A binder for this site had to cover a greasy surface fringed with charge. The target, a polymerase beta nucleotidyltransferase domain-containing protein from the unclassified Parcubacteria group, presented helices bearing phenylalanine, leucine and valine, with lysine, arginine and glutamate close by. Burying such a surface is favorable, but stripping water from a charge is costly unless it finds a partner.

Target sequence: MLNLNKVKPKIEEMAKKYNLNFMVVFGSRISGLVHKKSDVDLAYSAKRPLDYQKEYELICELRRVLNLEPKVEIELVNLDNAPPLLSKEVAFKGKLLAEITPRSFVYFQLYAFKLFVEAKPLFALRDKFIAQNL

Starting design: DRSEPRELFREFLSAMLAFYRYASADGYSERFLSEFSSAIRDTRRRFEESGGRVDDDDFRSMMATLIRFALEN

This is the structural model for those sequences.
């Protein structure tokens, strides 16, 4: 399990460097699922879009700061264009590592929550339609 | 001049009420609806009693409560 208290100051420094609003860890690492300990899922929102080169540099720095072994797979998700279900997963189950723009994570969580509530009736209607046409 | 905490609180209440309407229409239990409406009233009361002086930890706590209700179903 990652020691979040020791890495948070370094993650904050990187978030400032890359002009992020916040960074969150999510997925199996925070849930304690053993079979997923080899993967680290991180998500971010940025004040300005990161190009591919800057995202790659950020991933490299994250691997160093988190002291990840070479075999450990890291995934970095840009929340500014993430699908609703992924946004919900991060908002509901993620743990905040760094927050540069005040309250930016709570605003993101509310946004994801509103999408979740709005989608529930549509999923229920779709499921009824599928069942009726079987 | 609207303070940011008051605006964020209004967004939070809007989300809570939207979920309550969905849960009511979708036939959630009376116990769930009663507990959630009590949470809404308690949240509004605490904000008003504080004069709108809620900090970031308060908002994080309110969000955690809302997510817990959404996941308990």

The structures and binding changes described here all came from computer prediction, with no laboratory measurement.

The 73-residue minibinder faced the target with its first and third helices. Positions up to 73 below belong to the binder, and all higher numbers to the target. Each mutant was built on the best design so far and compared with it.

## Mutant 1

Changing Ala15 to Trp, Phe59 to Asp and Ile67 to Val made predicted binding much weaker. Ala15, on helix 1, had sat against target Phe113 and Lys114, while on helix 3 Phe59 had touched Arg103 and Ile67 had touched Phe92. The mutant could not be placed reliably. Tryptophan may have overfilled its space while the other changes removed nonpolar surface, but their effects could not be separated.

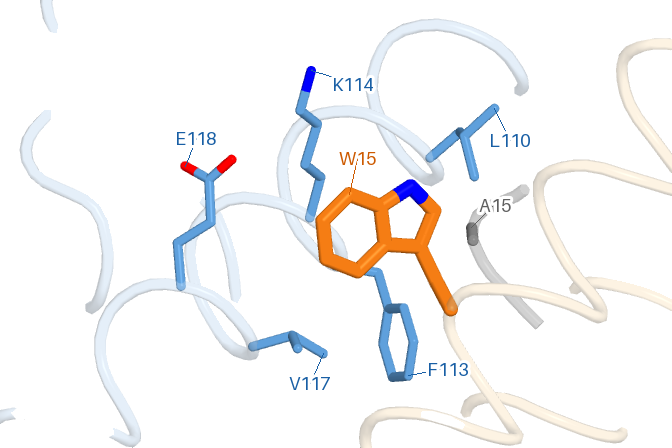
Ala15 to Trp, with the old side chain gray, the new one orange, and target residues including Phe113 and Lys114 blue. Here and below, any dashes link polar atoms that lie close in one sampled model; the description keeps to bonds found in a majority of the models.

## Mutant 2

Predicted binding was greatly reduced by Tyr22 to Arg, Ala23 to Thr and Phe59 to Tyr. Tyr22, on helix 1, had rested on target Lys120 and Pro121, whereas its neighbor Ala23 had no lasting contact. Position 59 acquired a hydroxyl where it had met Arg103. No trustworthy binding arrangement emerged, so the cause remained open.

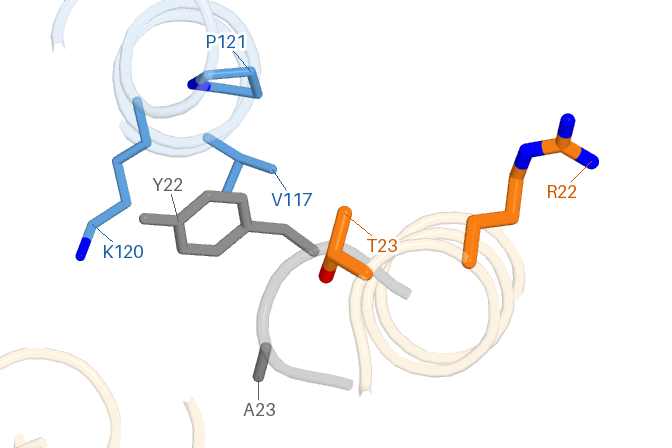
Tyr22 to Arg and Ala23 to Thr, overlaid on the earlier complex near target Val117, Lys120 and Pro121.

## Mutant 3

With Glu4 to Leu, Leu8 to Phe and Glu11 to Pro, the modelled interaction got much weaker. Leu8 had nestled among target Arg103, Val106 and Tyr107, and Glu11 had formed a salt bridge with Lys114. The binder now sat differently: Phe8 met Lys88, Phe92 and Lys93, Pro11 grazed Phe92, and Leu4, in the opening loop, reached Phe116. Proline lacks the backbone NH that a helix uses for hydrogen bonding, so distortion of helix 1 may have contributed.

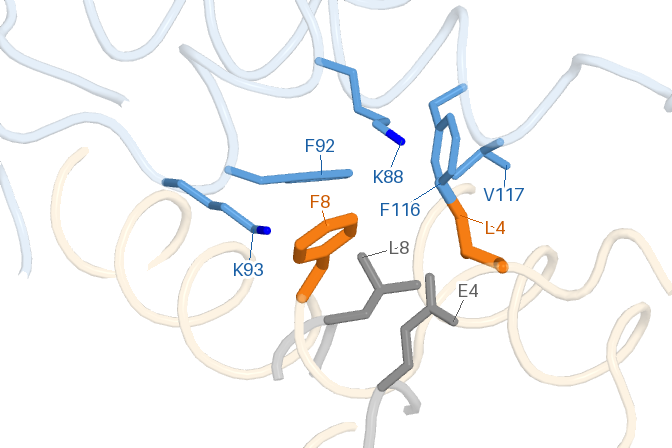
Leu8 to Phe and Glu4 to Leu near target Lys88, Phe92, Lys93 and Phe116, with the old binder superimposed.

## Mutant 4

Tyr28 to Val, Leu66 to Ala and Leu71 to Ala together gave weaker predicted binding. Loop residue 28 lost its hydrogen bond to target Lys120. On helix 3, Ala66 still touched Phe113, but Ala71 no longer held on to Phe92. The lost hydrogen bond and the thinner cover over the aromatic rings were both plausible costs.

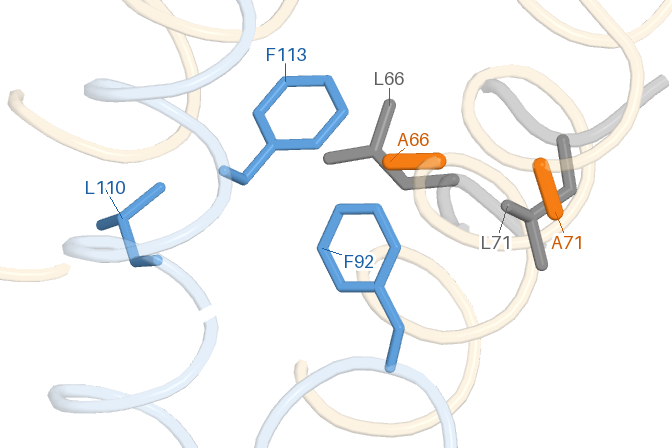
Leu66 to Ala and Leu71 to Ala beside target Phe92, Leu110 and Phe113.

## Mutant 5

The single change Leu8 to Gln left predicted binding far weaker. Leucine had fitted against target Val106, Tyr107 and Arg103, and with glutamine there was no dependable model of the complex. The two side chains are similar in size, but an amide needs hydrogen-bond partners when buried. This suggested that position 8 served as a hydrophobic anchor.

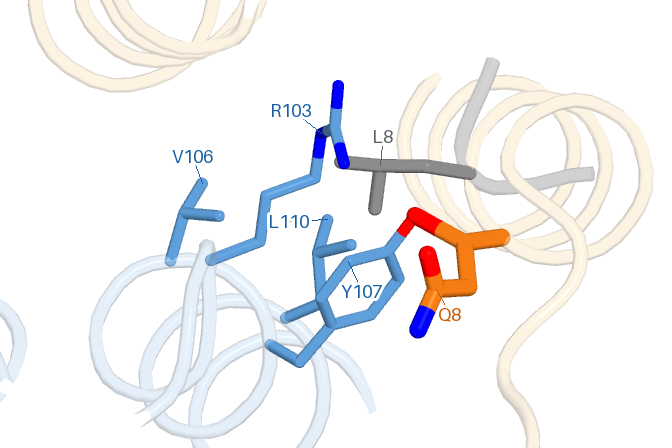
Leu8 to Gln among target Arg103, Val106, Tyr107 and Leu110.

## Mutant 6

Phe12 to Leu improved predicted binding. Both side chains lay against target Leu110 from helix 1, so the contacts alone did not explain the gain. A smaller, more flexible hydrophobic group may have fitted there more comfortably than a rigid ring. Leu12 was carried forward.

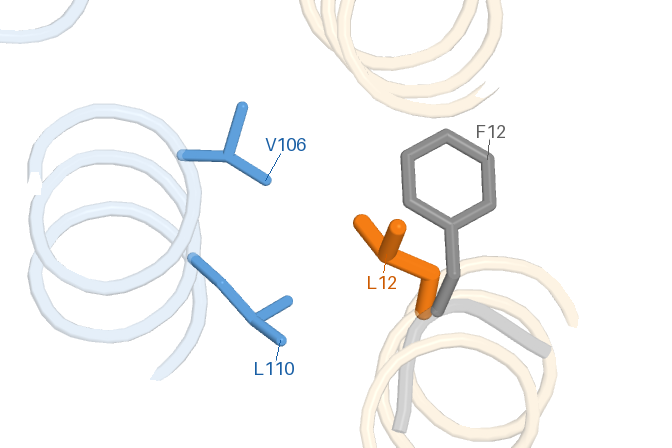
Phe12 to Leu next to target Val106 and Leu110.

## Mutant 7

The modelled interaction got stronger with Phe9 to Tyr, Tyr22 to Lys and Ala70 to Tyr. Position 9 made no persistent target contact in either form. Position 22 exchanged Lys120 for Val117, Glu118 and Pro121, bringing a positive charge near an acid. Near the end of helix 3, Ala70 had touched only Phe113, whereas Tyr70 spread across Phe92, Phe113, Phe116 and Lys120 and made a backbone hydrogen bond with Lys120. Binder Met63 also gained Val106.

Filling an aromatic patch with a ring was an attractive explanation, although no mutant tested it alone. All three changes were kept.

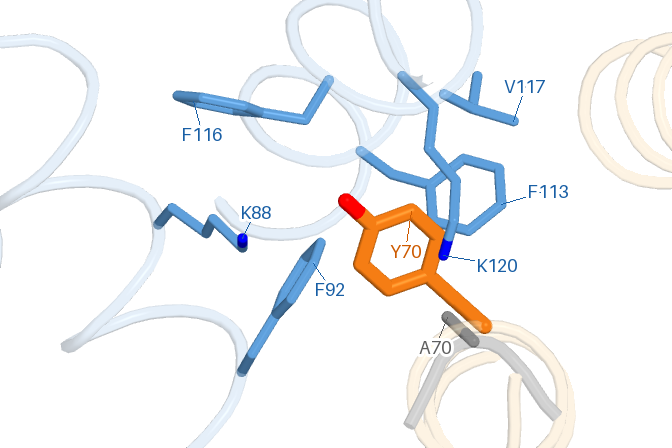
Ala70 to Tyr among target Phe92, Phe113, Phe116, Val117 and Lys120.

## Mutant 8

Predicted binding was essentially unchanged by Lys22 to Arg. Arginine kept the contact with target Val117 and hydrogen-bonded to the backbone of Phe116 and Val117. Meanwhile binder Tyr70 gained Val117 but let go of Phe116 and Lys120. Gains and losses may have cancelled, a reminder that new hydrogen bonds need not bring a net benefit. Lys22 stayed.

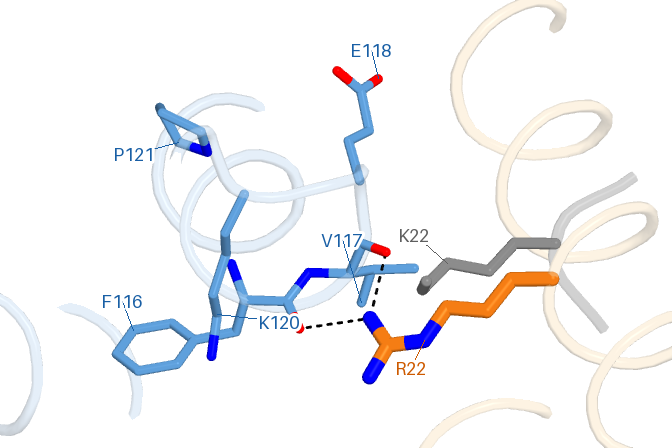
Lys22 to Arg near target Phe116, Val117, Glu118 and Pro121.

## Mutant 9

Leu8 to Ile, Phe19 to Ile and Met63 to Phe sharply reduced predicted binding. Besides Leu8's contacts around target Val106, Phe19 had covered Phe113 and Val117, and Met63 had reached from helix 3 to Val106, Gln109, Leu110 and Phe113. The mutant's position on the target was too uncertain to interpret. Every replacement was hydrophobic, which suggested that shape mattered too: isoleucine branches close to the backbone, and phenylalanine cannot bend as methionine does.

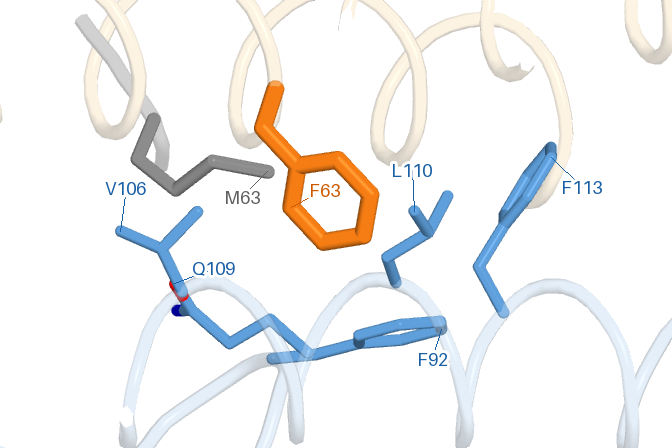
Met63 to Phe facing target Val106, Gln109, Leu110 and Phe113.

## Mutant 10

Predicted binding was much weaker after Phe19 to Val, Asp26 to Phe and Tyr70 to Asp. Val19 kept target Phe113 but lost Val117. Asp26, on helix 1, had brushed Pro121, and its replacement found no regular partner. Asp70 retained only Phe92 from tyrosine's broad footprint, and binder Met63 and Ile67 lost Val106 and Gln109, respectively. A short, charged side chain seemed a poor match for the aromatic patch, though its share of the loss was unknown.

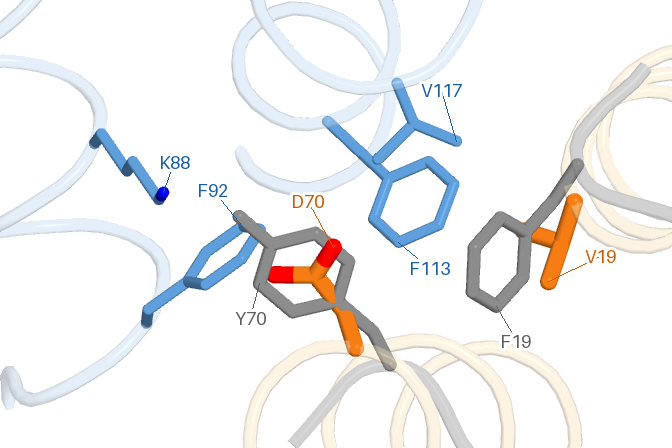
Tyr70 to Asp and Phe19 to Val near target Phe92, Phe113 and Val117, with the old binder superimposed.

## Mutant 11

Combining Phe19 to Val, Phe59 to Tyr and Asn73 to Thr made the modelled interaction far weaker. Val19 again reached only target Phe113, Tyr59 stayed on Arg103, and the terminal residue gave up a glancing contact with Lys120. The binder shifted, losing Glu4's salt bridge to Arg103 and Lys22's contacts with Val117 and Pro121. The valine shared with the previous mutant was a natural suspect.

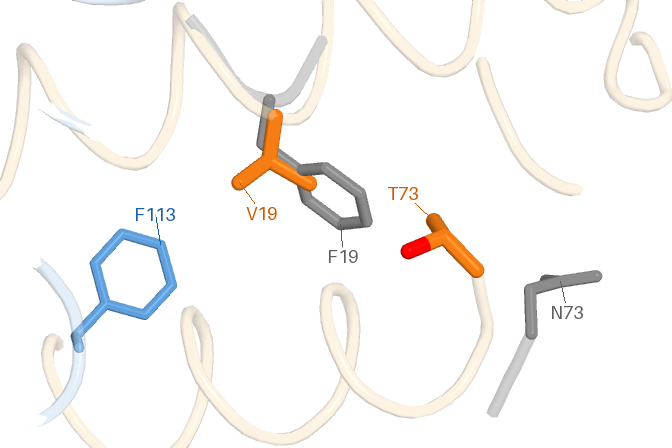
Phe19 to Val and Asn73 to Thr, shown with target Phe113 and the old binder superimposed.

## Mutant 12

A large reduction in predicted binding followed Glu4 to Trp, Asp56 to Trp and Leu66 to Phe. Glu4 and helix 3 residue Asp56 had each formed a salt bridge with target Arg103, and Leu66 had leaned on Phe113. No convincing complex was obtained. Removing Asp56 would have relieved a like-charge approach to target Glu99, but the lost salt bridges or the added bulk may have outweighed that.

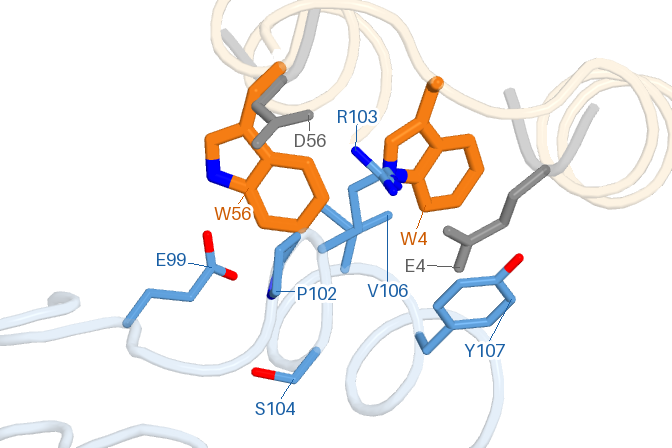
Glu4 to Trp and Asp56 to Trp, overlaid on the earlier complex around target Glu99, Arg103 and Tyr107.

## Mutant 13

Phe19 to Val alone made predicted binding much weaker. Valine touched target Phe113 and Phe123 but not Val117. Binder Lys22 lost Val117 and Pro121, and Met63 lost Val106. The large ring therefore appeared to support packing well beyond its own position. This change could have sufficed for the losses in mutants 10 and 11, so those said little about their other changes.

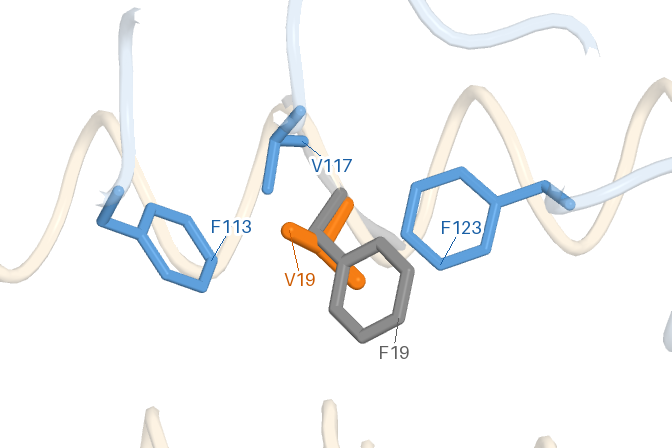
Phe19 to Val beside target Phe113, Val117 and Phe123, with the old binder superimposed.

## Mutant 14

Ala15 to Ser left predicted binding about the same. Serine stayed against target Phe113 and added a hydrogen bond to Glu118. Elsewhere Lys22 lost Val117, while Tyr70 gained it and lost Phe116 and the hydrogen bond to Lys120. A small polar group was apparently tolerated here without advantage, and Ala15 was retained.

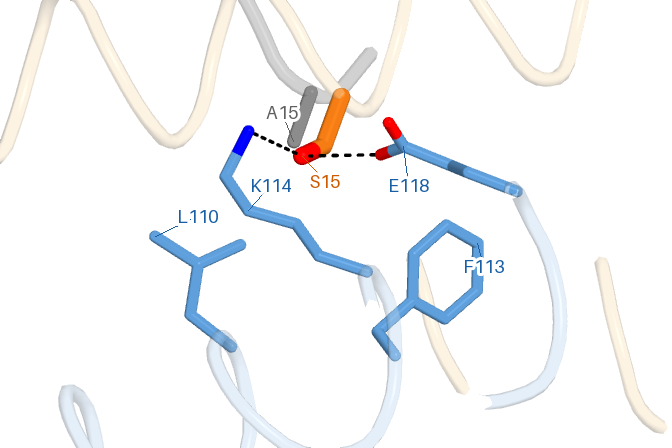
Ala15 to Ser near target Phe113, Lys114 and Glu118.

## Mutant 15

With Phe59 to Leu, predicted binding was stronger. Leucine lay against target Arg103 as the ring had. Binder Pro5 gained Arg103, Leu12 gained Val106 and Tyr70 gained Val117, while the Glu11 salt bridge to Lys114 disappeared, as did Ala15's packing on Phe113 and Lys22's on Val117. The smaller side chain may have let the helices settle closer around Arg103 and Val106. Leu59 joined the best design so far.

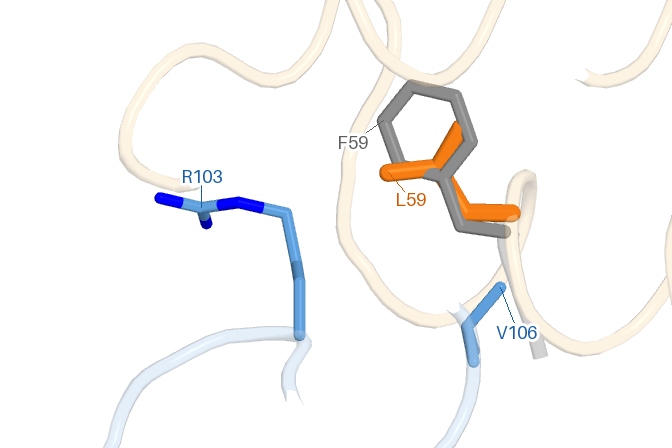
Phe59 to Leu beside target Arg103 and Val106.

## Mutant 16

The modelled interaction got much weaker with Leu71 to Glu. Leucine had by now only skimmed target Phe92, whereas glutamate pressed against it and the binder moved. Glu11 regained Lys114 and Ala15 regained Phe113, but Leu12 and Met63 both lost Val106. A carboxylate beside an aromatic ring may have favored a poorer seating, which the restored salt bridge did not offset.

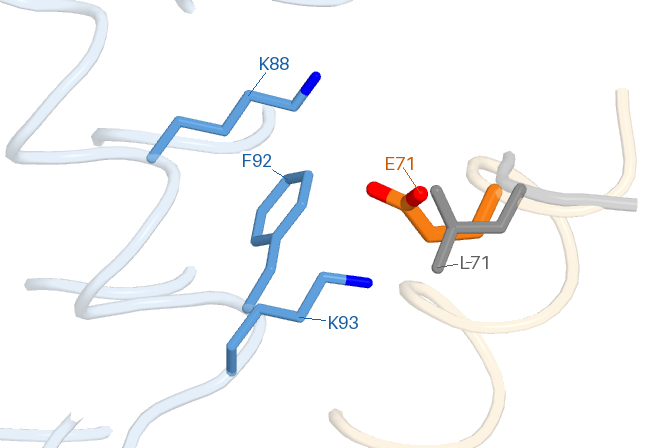
Leu71 to Glu near target Lys88, Phe92 and Lys93, with the old binder superimposed.

## Mutant 17

Pro5 to Gln, Ala15 to Val and Leu71 to Glu greatly reduced predicted binding. On helix 1, Gln5 only grazed target Arg103, where proline had packed, while Val15 made fuller contact than alanine with Leu110, Phe113 and Lys114. Glu71 lightly touched Phe92 and Lys93. The Glu11 salt bridge returned, but Leu12 and Met63 again lost Val106, and Leu59 lost Arg103. Glu71 could have accounted for the result, and the other changes did not rescue it.

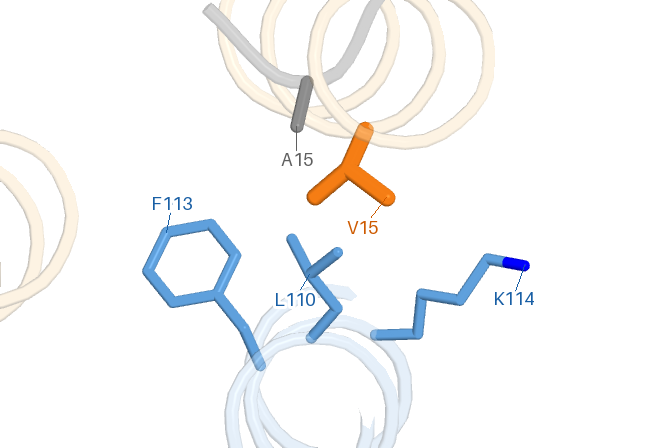
Ala15 to Val against target Leu110, Phe113 and Lys114.

## The design and the site

The overall best was mutant 15, which carried Phe9 to Tyr, Phe12 to Leu, Tyr22 to Lys, Phe59 to Leu and Ala70 to Tyr. Its predicted binding was far stronger than that of the starting design, and its interface was modelled with confidence.

Final design: DRSEPRELYRELLSAMLAFYRKASADGYSERFLSEFSSAIRDTRRRFEESGGRVDDDDLRSMMATLIRFYLEN

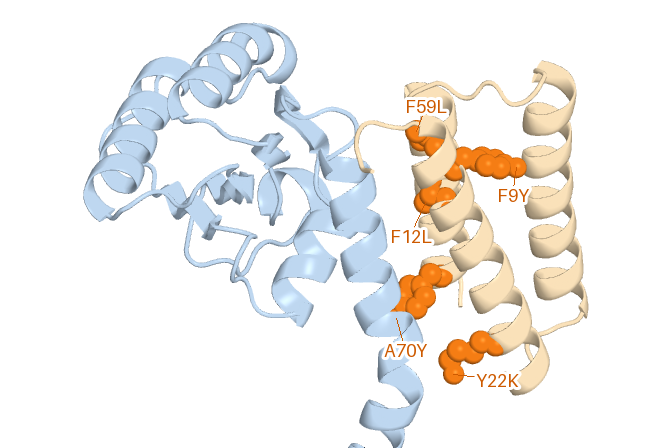
The final complex, with the target pale blue, the binder pale orange and side chains that differ from the start as orange spheres.

The predictions favored well-fitted hydrophobic cover along the target helix running from Val106 to Val117. The clearest anchors were binder Leu8, against Val106 and Tyr107, and the large ring of Phe19, against Phe113 and Val117. Leucine was preferred to phenylalanine at positions 12 and 59. Flexible Met63 spanned the middle of the site, and Leu66, Ile67 and Tyr70 covered the patch formed by Phe92 and Phe113, although none of these was tested alone.

At the rim, the final model paired binder Asp56 with target Arg103 and binder Arg60 with target Glu99. Position 15 accepted alanine or serine and position 22 lysine or arginine, with no predicted reward for the extra hydrogen bonds. The predictions argued against a polar amide at position 8, a small side chain at 19 and a negative charge at 71, and against trading the packing around target Val106 for a salt bridge to Lys114.